# A Nanobody Against the Strands and Loops of a CENP-V/GFA Domain

The surface our binder covers is a run of β-strands edged by loops. It belongs to a CENP-V/GFA domain-containing protein from Sphingomonadales, and our sequence may be just one domain of it.

Here is the target: MTSRIAHCHCRQLQITTSGEPYAVVMCHCRGCQQRTGAPFGVGAYFKLSDYKIAGKSNPYVRTGASGSPFENRFCPDCGTTVYWLTPFHPDGIGIATGCFEGDDLPAPSRSVWESERHQWVDVPAKDRWLEGRGGAKVAE

And here is the starting nanobody: QLQLVESGGGLVQAGGSLRLSCTASGSMGNSGWFRQGPGKEREFVAYITSKDGKPYYADSVKGRFTISRDNAKNTLYLQMNSLKSEDTAVYYCAARSYADTVKNVWGKGTRVTVSS

Predicted structure:
Amino acid sequence: MTSRIAHCHCRQLQITTSGEPYAVVMCHCRGCQQRTGAPFGVGAYFKLSDYKIAGKSNPYVRTGASGSPFENRFCPDCGTTVYWLTPFHPDGIGIATGCFEGDDLPAPSRSVWESERHQWVDVPAKDRWLEGRGGAKVAE
Amino acid sequence: QLQLVESGGGLVQAGGSLRLSCTASGSMGNSGWFRQGPGKEREFVAYITSKDGKPYYADSVKGRFTISRDNAKNTLYLQMNSLKSEDTAVYYCAARSYADTVKNVWGKGTRVTVSS
């Protein structure tokens, strides 16, 4: 069973995970771009049974591209957004892949909101959507 | 342990209204309504944050549904107006049991049937 740790810059906010994420998603929506300061975000999603959170976090709730709330959880000391909650994953959390130590997370299997994708961003995933899952797919 | 009980479901004609209630055994954190239609996966309907009371809605219900809370009664409401046949579902209440928990507690659901 694989064990991993994700944390903020100052290590005050930490998440220990067990096993593999059930999804690794590359998201191009404006909200994810603003969260990361990069042209996309990547989240690894874990079930409630597969992680333990330590340290303090503050919430910032934004309206996601599909109208649902995204509750970002950031470290109050250093500002790093480490994880988020969303009604679309009511039984899990998303963890920012850049917060994990090491480089052994699976590559993204899904790419969403490619209608907002910067033209120079390559997408390694085969399951590609112009909007959220269930909407229009990217033409092959 | 936080417990949630939904009520207010029933049969209603298209264009009609219903108000769902979710009574909690104690204080709720962030909370919302979800639904599961026949042969479909459970989906987000409406959500309200406990800190500032800001509501959120799925695109399919915006302008027709209103979520609200009564903290004195530990009760979450969903006012559903201009109902459509596609709103037919079992409606579930979910809430976090206290601030900063990530785990939802779920109610047993209440059935809403919209006839044409």

Every structure and binding effect you will meet is computed, and would need experiments to confirm it.

We number sequentially along each chain, without an antibody scheme. Residues belong to the binder unless I call them the target's. Each step is compared with the parent, the best design so far.

## The binding loops, CDR1 to CDR3

We begin with D100I, which trades an acid in CDR3 for a hydrophobic side chain. The starting design cannot be placed reliably on the target, so D100 has no known partner. The mutation is predicted to be deleterious. Placement stays uncertain, leaving no contacts to explain why.

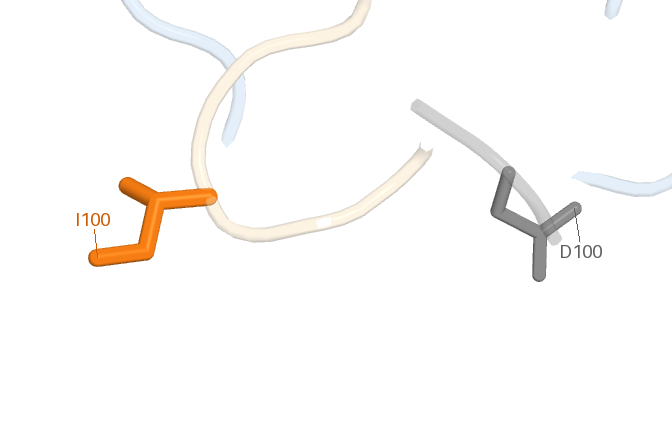
D100I, with the old binder laid onto the new pose; in these close-ups the old side chain is gray, the new one orange, and any target residues blue. Throughout, dashed lines are the polar contacts of just the one model drawn; the discussion ignores those that don't recur across predictions.

Step two combines Y47R and Y56E, on either side of CDR2, with D100L and V102I in CDR3, again without known partners. This variant is expected to be a weaker binder. It too lacks a dependable pose, so the cause stays open.

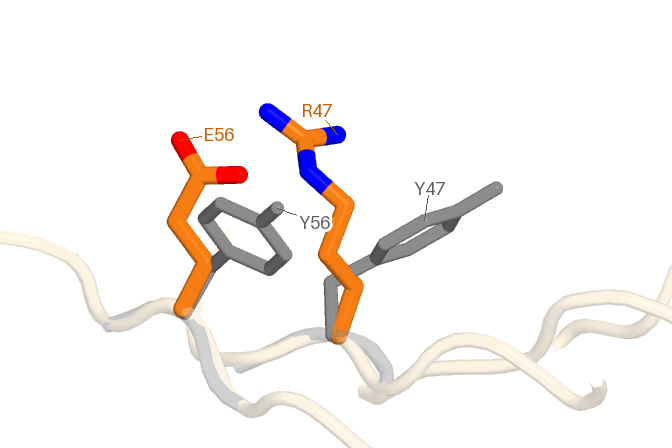
Y56E and Y47R, with the old binder laid onto the new pose.

Step three pairs Y47R and Y56E with N30D in CDR1 and K103L in CDR3. By the model, the result is less likely to bind, and its position remains unresolved. Trading two aromatic rings for charges may be a cost shared with step two.

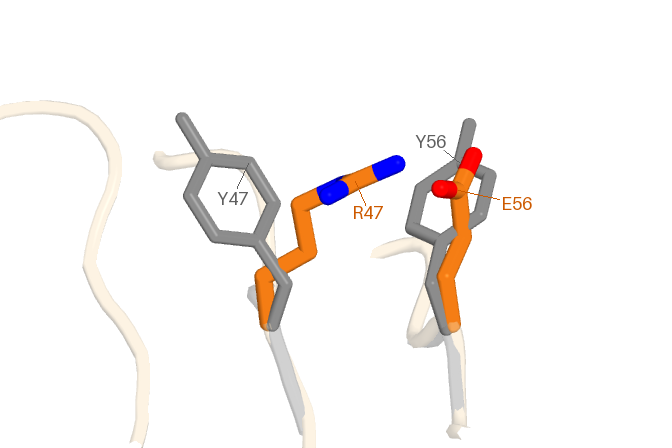
Y56E and Y47R in this variant, with the old binder overlaid on the new pose.

## CDR2 and the target's strands

Step four is T49L, replacing a small polar side chain in CDR2, its partners unknown, with a longer, nonpolar one. The design is predicted to bind more tightly and becomes the parent. We now have a definite pose, with L49 resting against the target's V61. Leucine plausibly has the reach and the hydrophobic surface to cover that valine.

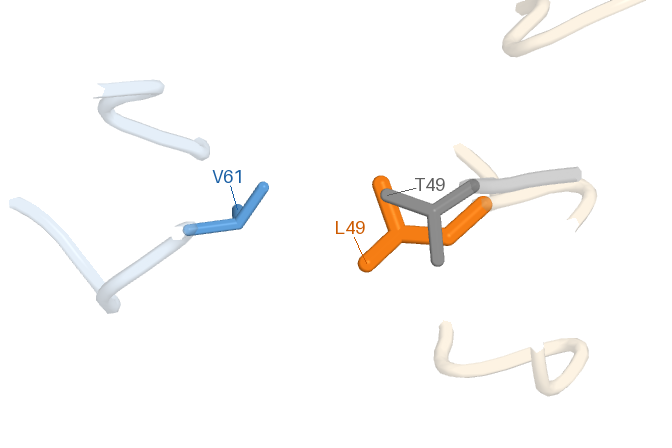
T49L beside the target's V61.

Next come L49V, Y56A and R96K. In the parent, L49 meets target V61, and Y56 lies across target T63, S68 and P69. R96 forms a salt bridge with the target's E71, touches its L85 and sits near its like-charged R73. The combination is computed to be strongly unfavorable. The pose becomes uncertain, perhaps because the smaller side chains leave the strands uncovered.

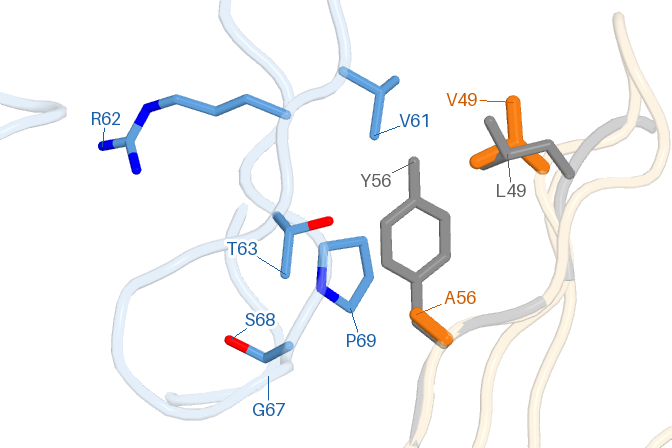
Y56A and L49V laid onto the parent's pose, near target V61, T63, S68 and P69.

## CDR3 and the neighboring contacts

Step six is N104W alone. The parent's asparagine makes a hydrogen bond to the backbone of the target's P90, in a loop. With tryptophan, the design is predicted to bind far more weakly, and no reliable pose emerges. The large ring may be hard to accommodate with the rest of this parent unchanged.

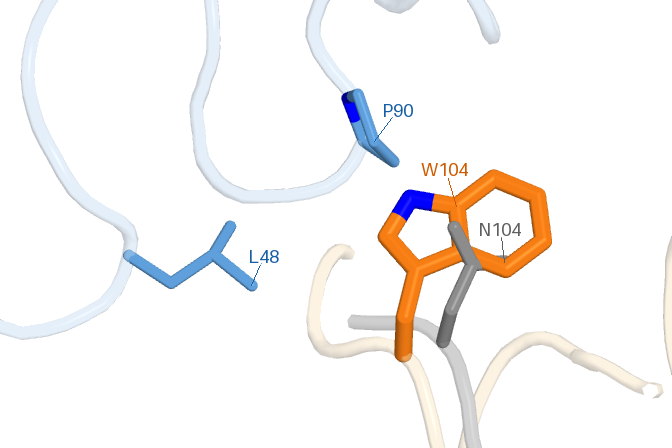
N104W with the target's L48 and P90.

Now consider N30D, L49V and Y56N. N30 hydrogen-bonds to target E71, while L49 and Y56 cover target V61, T63, S68 and P69. This set is predicted to be strongly deleterious. The binder cannot be placed with confidence, but we might infer that aspartate repels the target's glutamate while the shorter side chains give up packing.

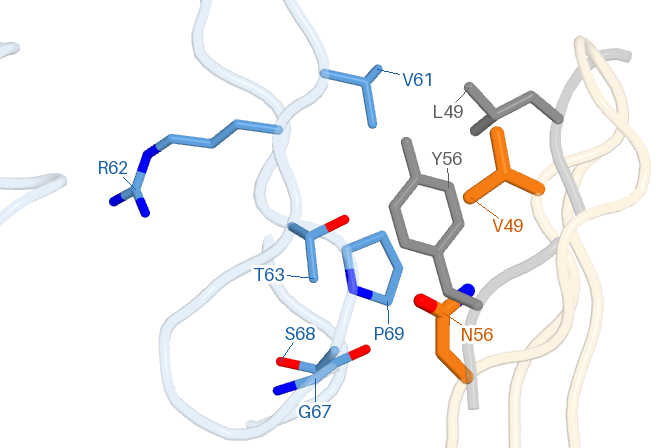
Y56N and L49V near the target's V61, T63, S68 and P69.

Step eight is T101Y, at a threonine that hydrogen-bonds to target R73 through both backbone and side chain. The mutation is predicted to be about neutral, and the parent stays. Y101 leans on the target's R73 and hydrogen-bonds to its S57, R73 and Y83, but V102 loses contact with target Y83. The gains and losses may simply cancel.

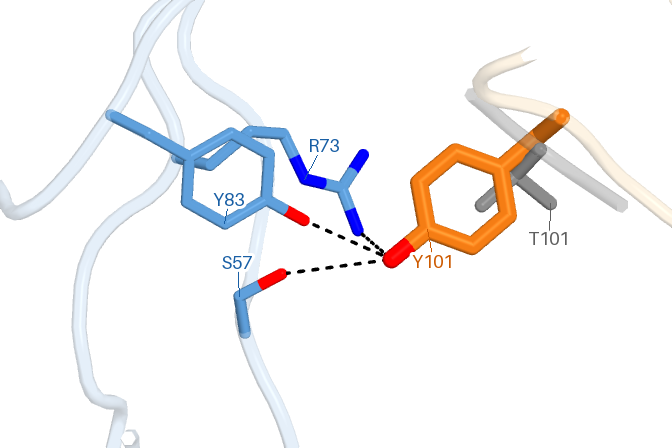
T101Y among the target's S57, R73 and Y83.

Step nine brings N30F, Y56R, T101H and V102I. N30 and T101 hydrogen-bond to target E71 and R73, respectively, Y56 covers the patch around target P69, and V102 nestles against target Y51, Y83 and L85. A much weaker binder is expected. Its pose is unresolved, and with so many contacts disturbed, we cannot single out a cause.

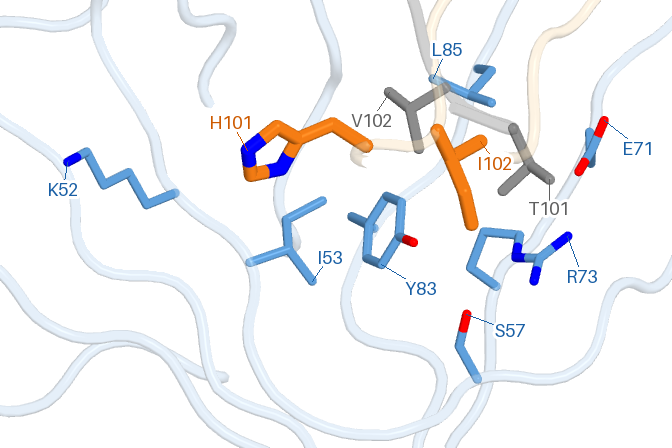
V102I and T101H near target I53, E71, R73, Y83 and L85.

What about three neighbors together, V102A, K103Y and N104I? V102 sits in the hydrophobic patch we just met, K103 touches target L48, and N104 bonds to the backbone of target P90. The trio is computed to be unfavorable, with no trustworthy pose. Isoleucine's side chain cannot hydrogen-bond, but the contacts do not tell us which change matters.

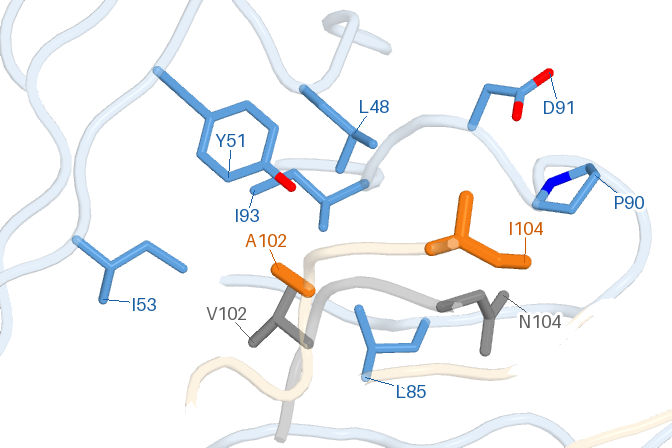
V102A and N104I near target L48, Y51, L85 and P90.

## The strand face from target V61 to E71

Step eleven makes N30R, L49I, Y56D and R96Y. Both N30 and R96 engage target E71 in the parent, while L49 and Y56 lie along the strands at target V61, T63, S68 and P69. The model makes this variant far less likely to bind and cannot settle its position. One possible cost is putting a short acid where a broad ring had packed.

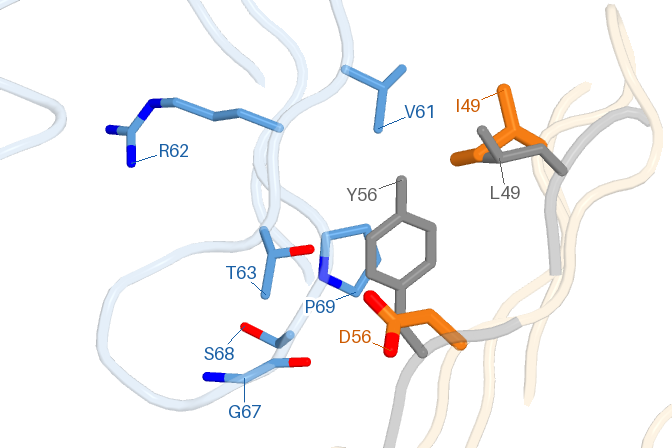
Y56D and L49I by the target's V61, T63, S68 and P69.

In step twelve we have L49V, Y56V, R96F and N104F. These alter the same strand contacts, the salt bridge to target E71 and the hydrogen bond to target P90. The design is predicted to bind much more weakly, and its pose is undefined. Added hydrophobicity apparently cannot stand in for side chains of suitable shape and polarity.

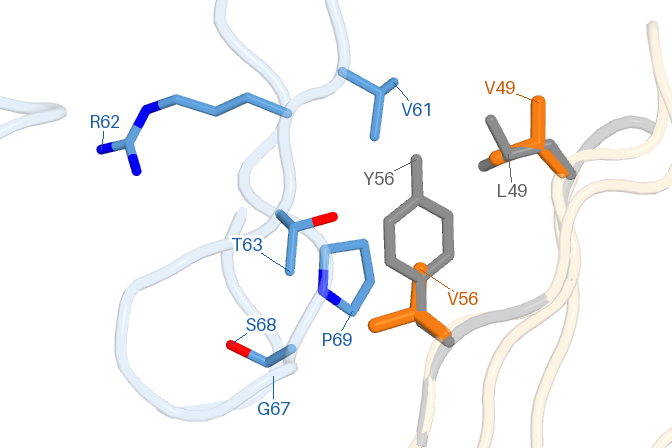
Y56V and L49V laid onto the parent's pose, by target V61, T63, S68 and P69.

## Target R73 and the loop around target P90

Step thirteen joins G29Y, T101P and N104W. G29 has no lasting contact, T101 hydrogen-bonds to target R73, and N104 to the backbone of target P90. This design is expected to be a far stronger binder, and it becomes the parent.

Y29 now lies against target E71 and hydrogen-bonds to it, while P101 rests on target R73. W104 keeps the backbone bond and covers target P87 and P90. Elsewhere, K54 and Y56 gain hydrogen bonds to target T63. R96 gives up its salt bridge, F44 its contact with target S68, and K103 its contact with target L48.

Aromatic rings pack well against proline, yet N104W alone is predicted to be strongly deleterious. Perhaps P101 shapes CDR3 so that the ring fits, or Y29 supplies an anchor. We can only credit the three together.

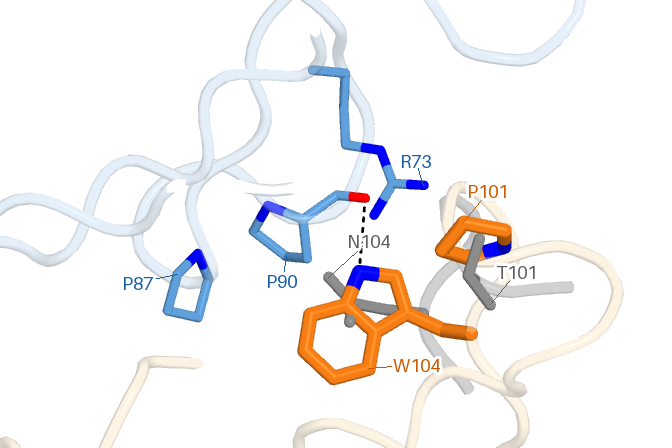
N104W and T101P with the target's R73, P87 and P90.

From here we try K54A, K103N and W104I. K54 bonds to target T63, K103 has no regular partner, and W104 spans target P87 and P90. The change is predicted to be deleterious.

I104 reaches only target P90, without the backbone bond. The hydrogen bonds to target T63 disappear, and P101 leaves target R73. Those losses seem to outweigh the new packing of N103 against target L48 and of W106 against target P90.

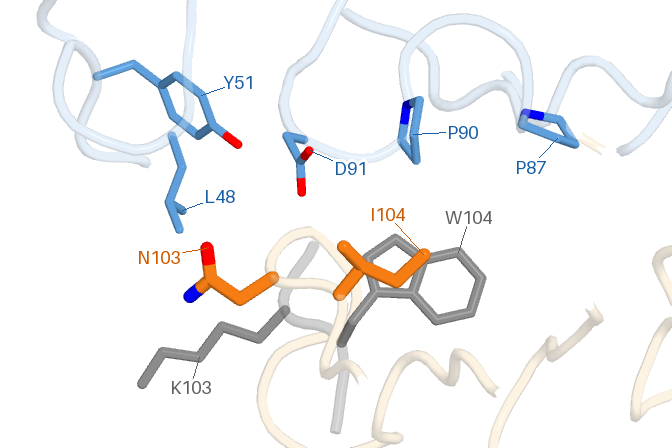
W104I and K103N near target L48, P87, P90 and D91.

Step fifteen is Y29A, P101T and W104N, at residues that meet the target's E71, its R73, and its P87 and P90, respectively. This is computed to be highly unfavorable.

T101 hydrogen-bonds to target R73 and N104 to the backbone of target P90, but A29 finds no stable partner. The binder shifts, with F44 moving from target F88 to target S68 and P69, and Y56 reaching target V61. N30 loses its bond to target E71, and Y47 leaves target P87. The three replaced residues probably help hold the binder's orientation as a group.

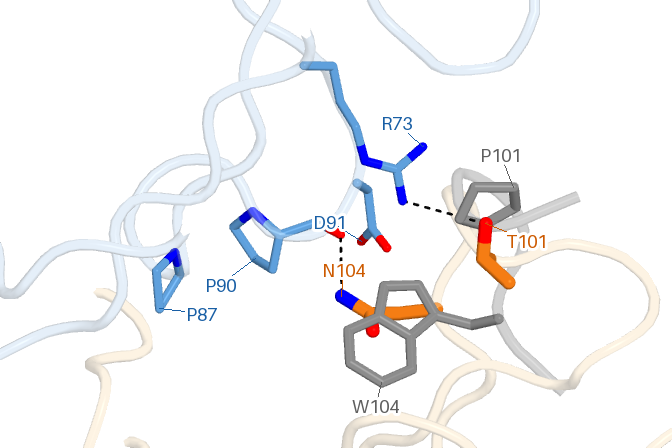
W104N and P101T with target R73, P87, P90 and D91.

Now take P55T, A99E, V102A and W104M. Neither P55 nor A99 contacts the target consistently. V102 touches target Y83 and L85, and W104 covers target P87 and P90. The combination is predicted to be beneficial, so we carry it forward.

T55 and E99 still lack steady partners, A102 only grazes target Y51, I53, Y83, L85 and I93, and M104 keeps just the packing against target P90. But R42 gains a salt bridge to target D91, K103 meets target L48, and W106 meets target P90. Smaller side chains may let these neighbors settle closer in this setting, although no mutation is isolated, and V102A also appears in the set computed to be unfavorable in step ten.

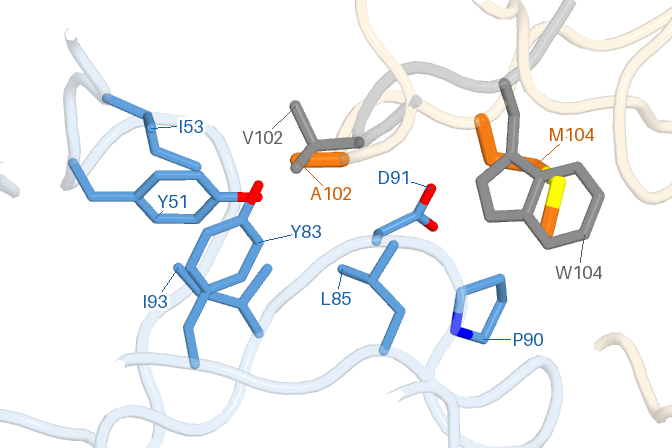
V102A and W104M among target Y51, I53, Y83, L85, P90 and I93.

## Around target P69, E71 and P87

Step seventeen combines N30S, Y47R, L49I and Y56T. N30 bonds to target E71, Y47 bridges target P69 and P87, and L49 touches target V61. Y56 covers target T63, S68 and P69, hydrogen-bonding to the threonine. By the model, binding becomes far less likely. No clear pose remains, plausibly because both tyrosine rings are removed at once.

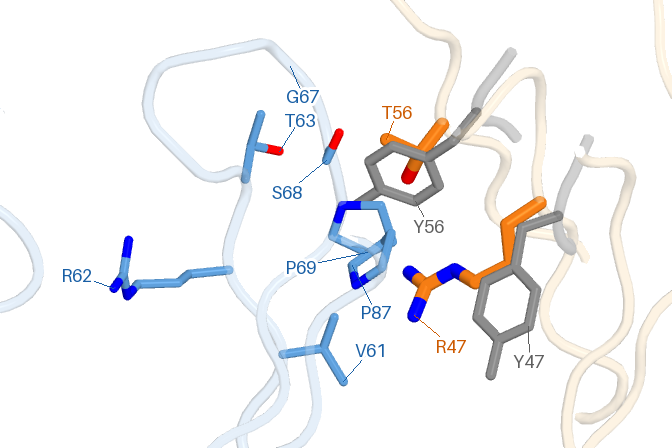
Y56T and Y47R near target T63, S68, P69 and P87.

Step eighteen makes N30K, Y47F, R96F and M104F. N30 and Y47 hold the contacts just described, R96 lies against target L85, and M104 against target P90. The variant is expected to be a much weaker binder, and its placement is uncertain. Rigid rings may fit poorly where flexible chains lay in this parent, but the loss of N30 could matter as much.

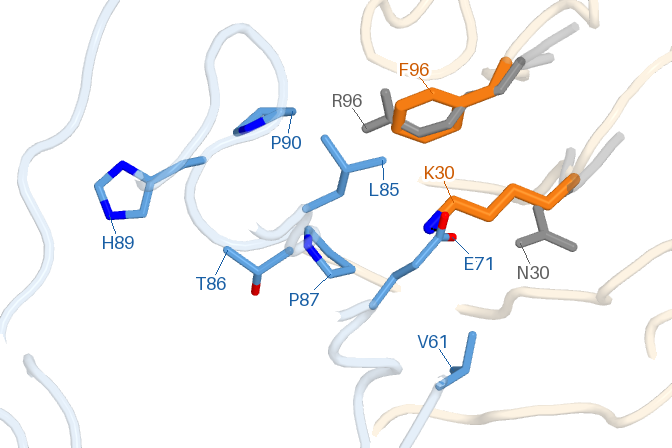
R96F and N30K near target E71, L85, P87 and P90.

## The whole interface

The best design overall comes from step sixteen, and carries G29Y, T49L, P55T, A99E, T101P, V102A and N104M. It is predicted to bind far more tightly than the start, with a confidently modelled interface.

Here is its sequence: QLQLVESGGGLVQAGGSLRLSCTASGSMYNSGWFRQGPGKEREFVAYILSKDGKTYYADSVKGRFTISRDNAKNTLYLQMNSLKSEDTAVYYCAARSYEDPAKMVWGKGTRVTVSS

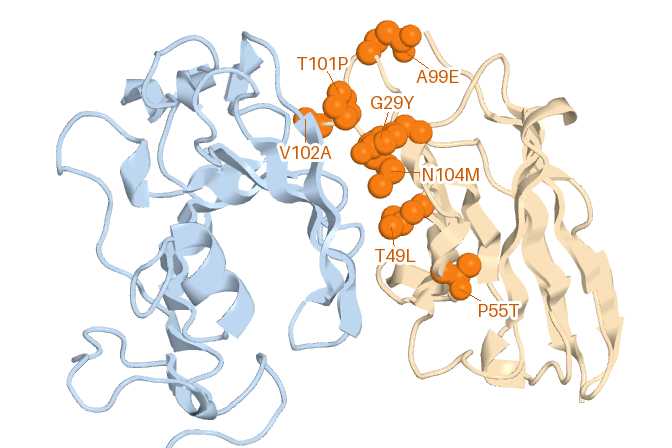
The final complex, with the target pale blue, the binder pale orange, and side chains that differ from the start as orange spheres.

So what does this target want? On its strands, the predictions favor leucine at 49 against target V61, the only gain traced to a single mutation. They favor broad tyrosine rings nearby, Y47 across target P69 and P87, and Y56 over target T63, S68 and P69. Hydrogen-bond donors complete this face, with Y29 and N30 meeting target E71, and K54 meeting target T63.

On the target's loops, the predictions favor hydrophobic cover for its P87, F88 and P90, shared among F34, F44, M104 and W106, with R42 and W106 as polar partners for target D91. In CDR3, P101 rests on target R73, and the long chains of R96 and K103 lie against target L85 and L48. Proline at 101, a small residue at 102 and methionine at 104 are supported only in combination with other changes.

The predictions argue against shrinking or charging the tyrosines at 47 and 56, putting β-branched residues at 49, or replacing N30 and R96, though most of that evidence comes from grouped mutations. Avoid, too, judging a residue apart from its surroundings: tryptophan at 104 is computed to be strongly unfavorable alone, yet belongs to a strongly favorable set with Y29 and P101.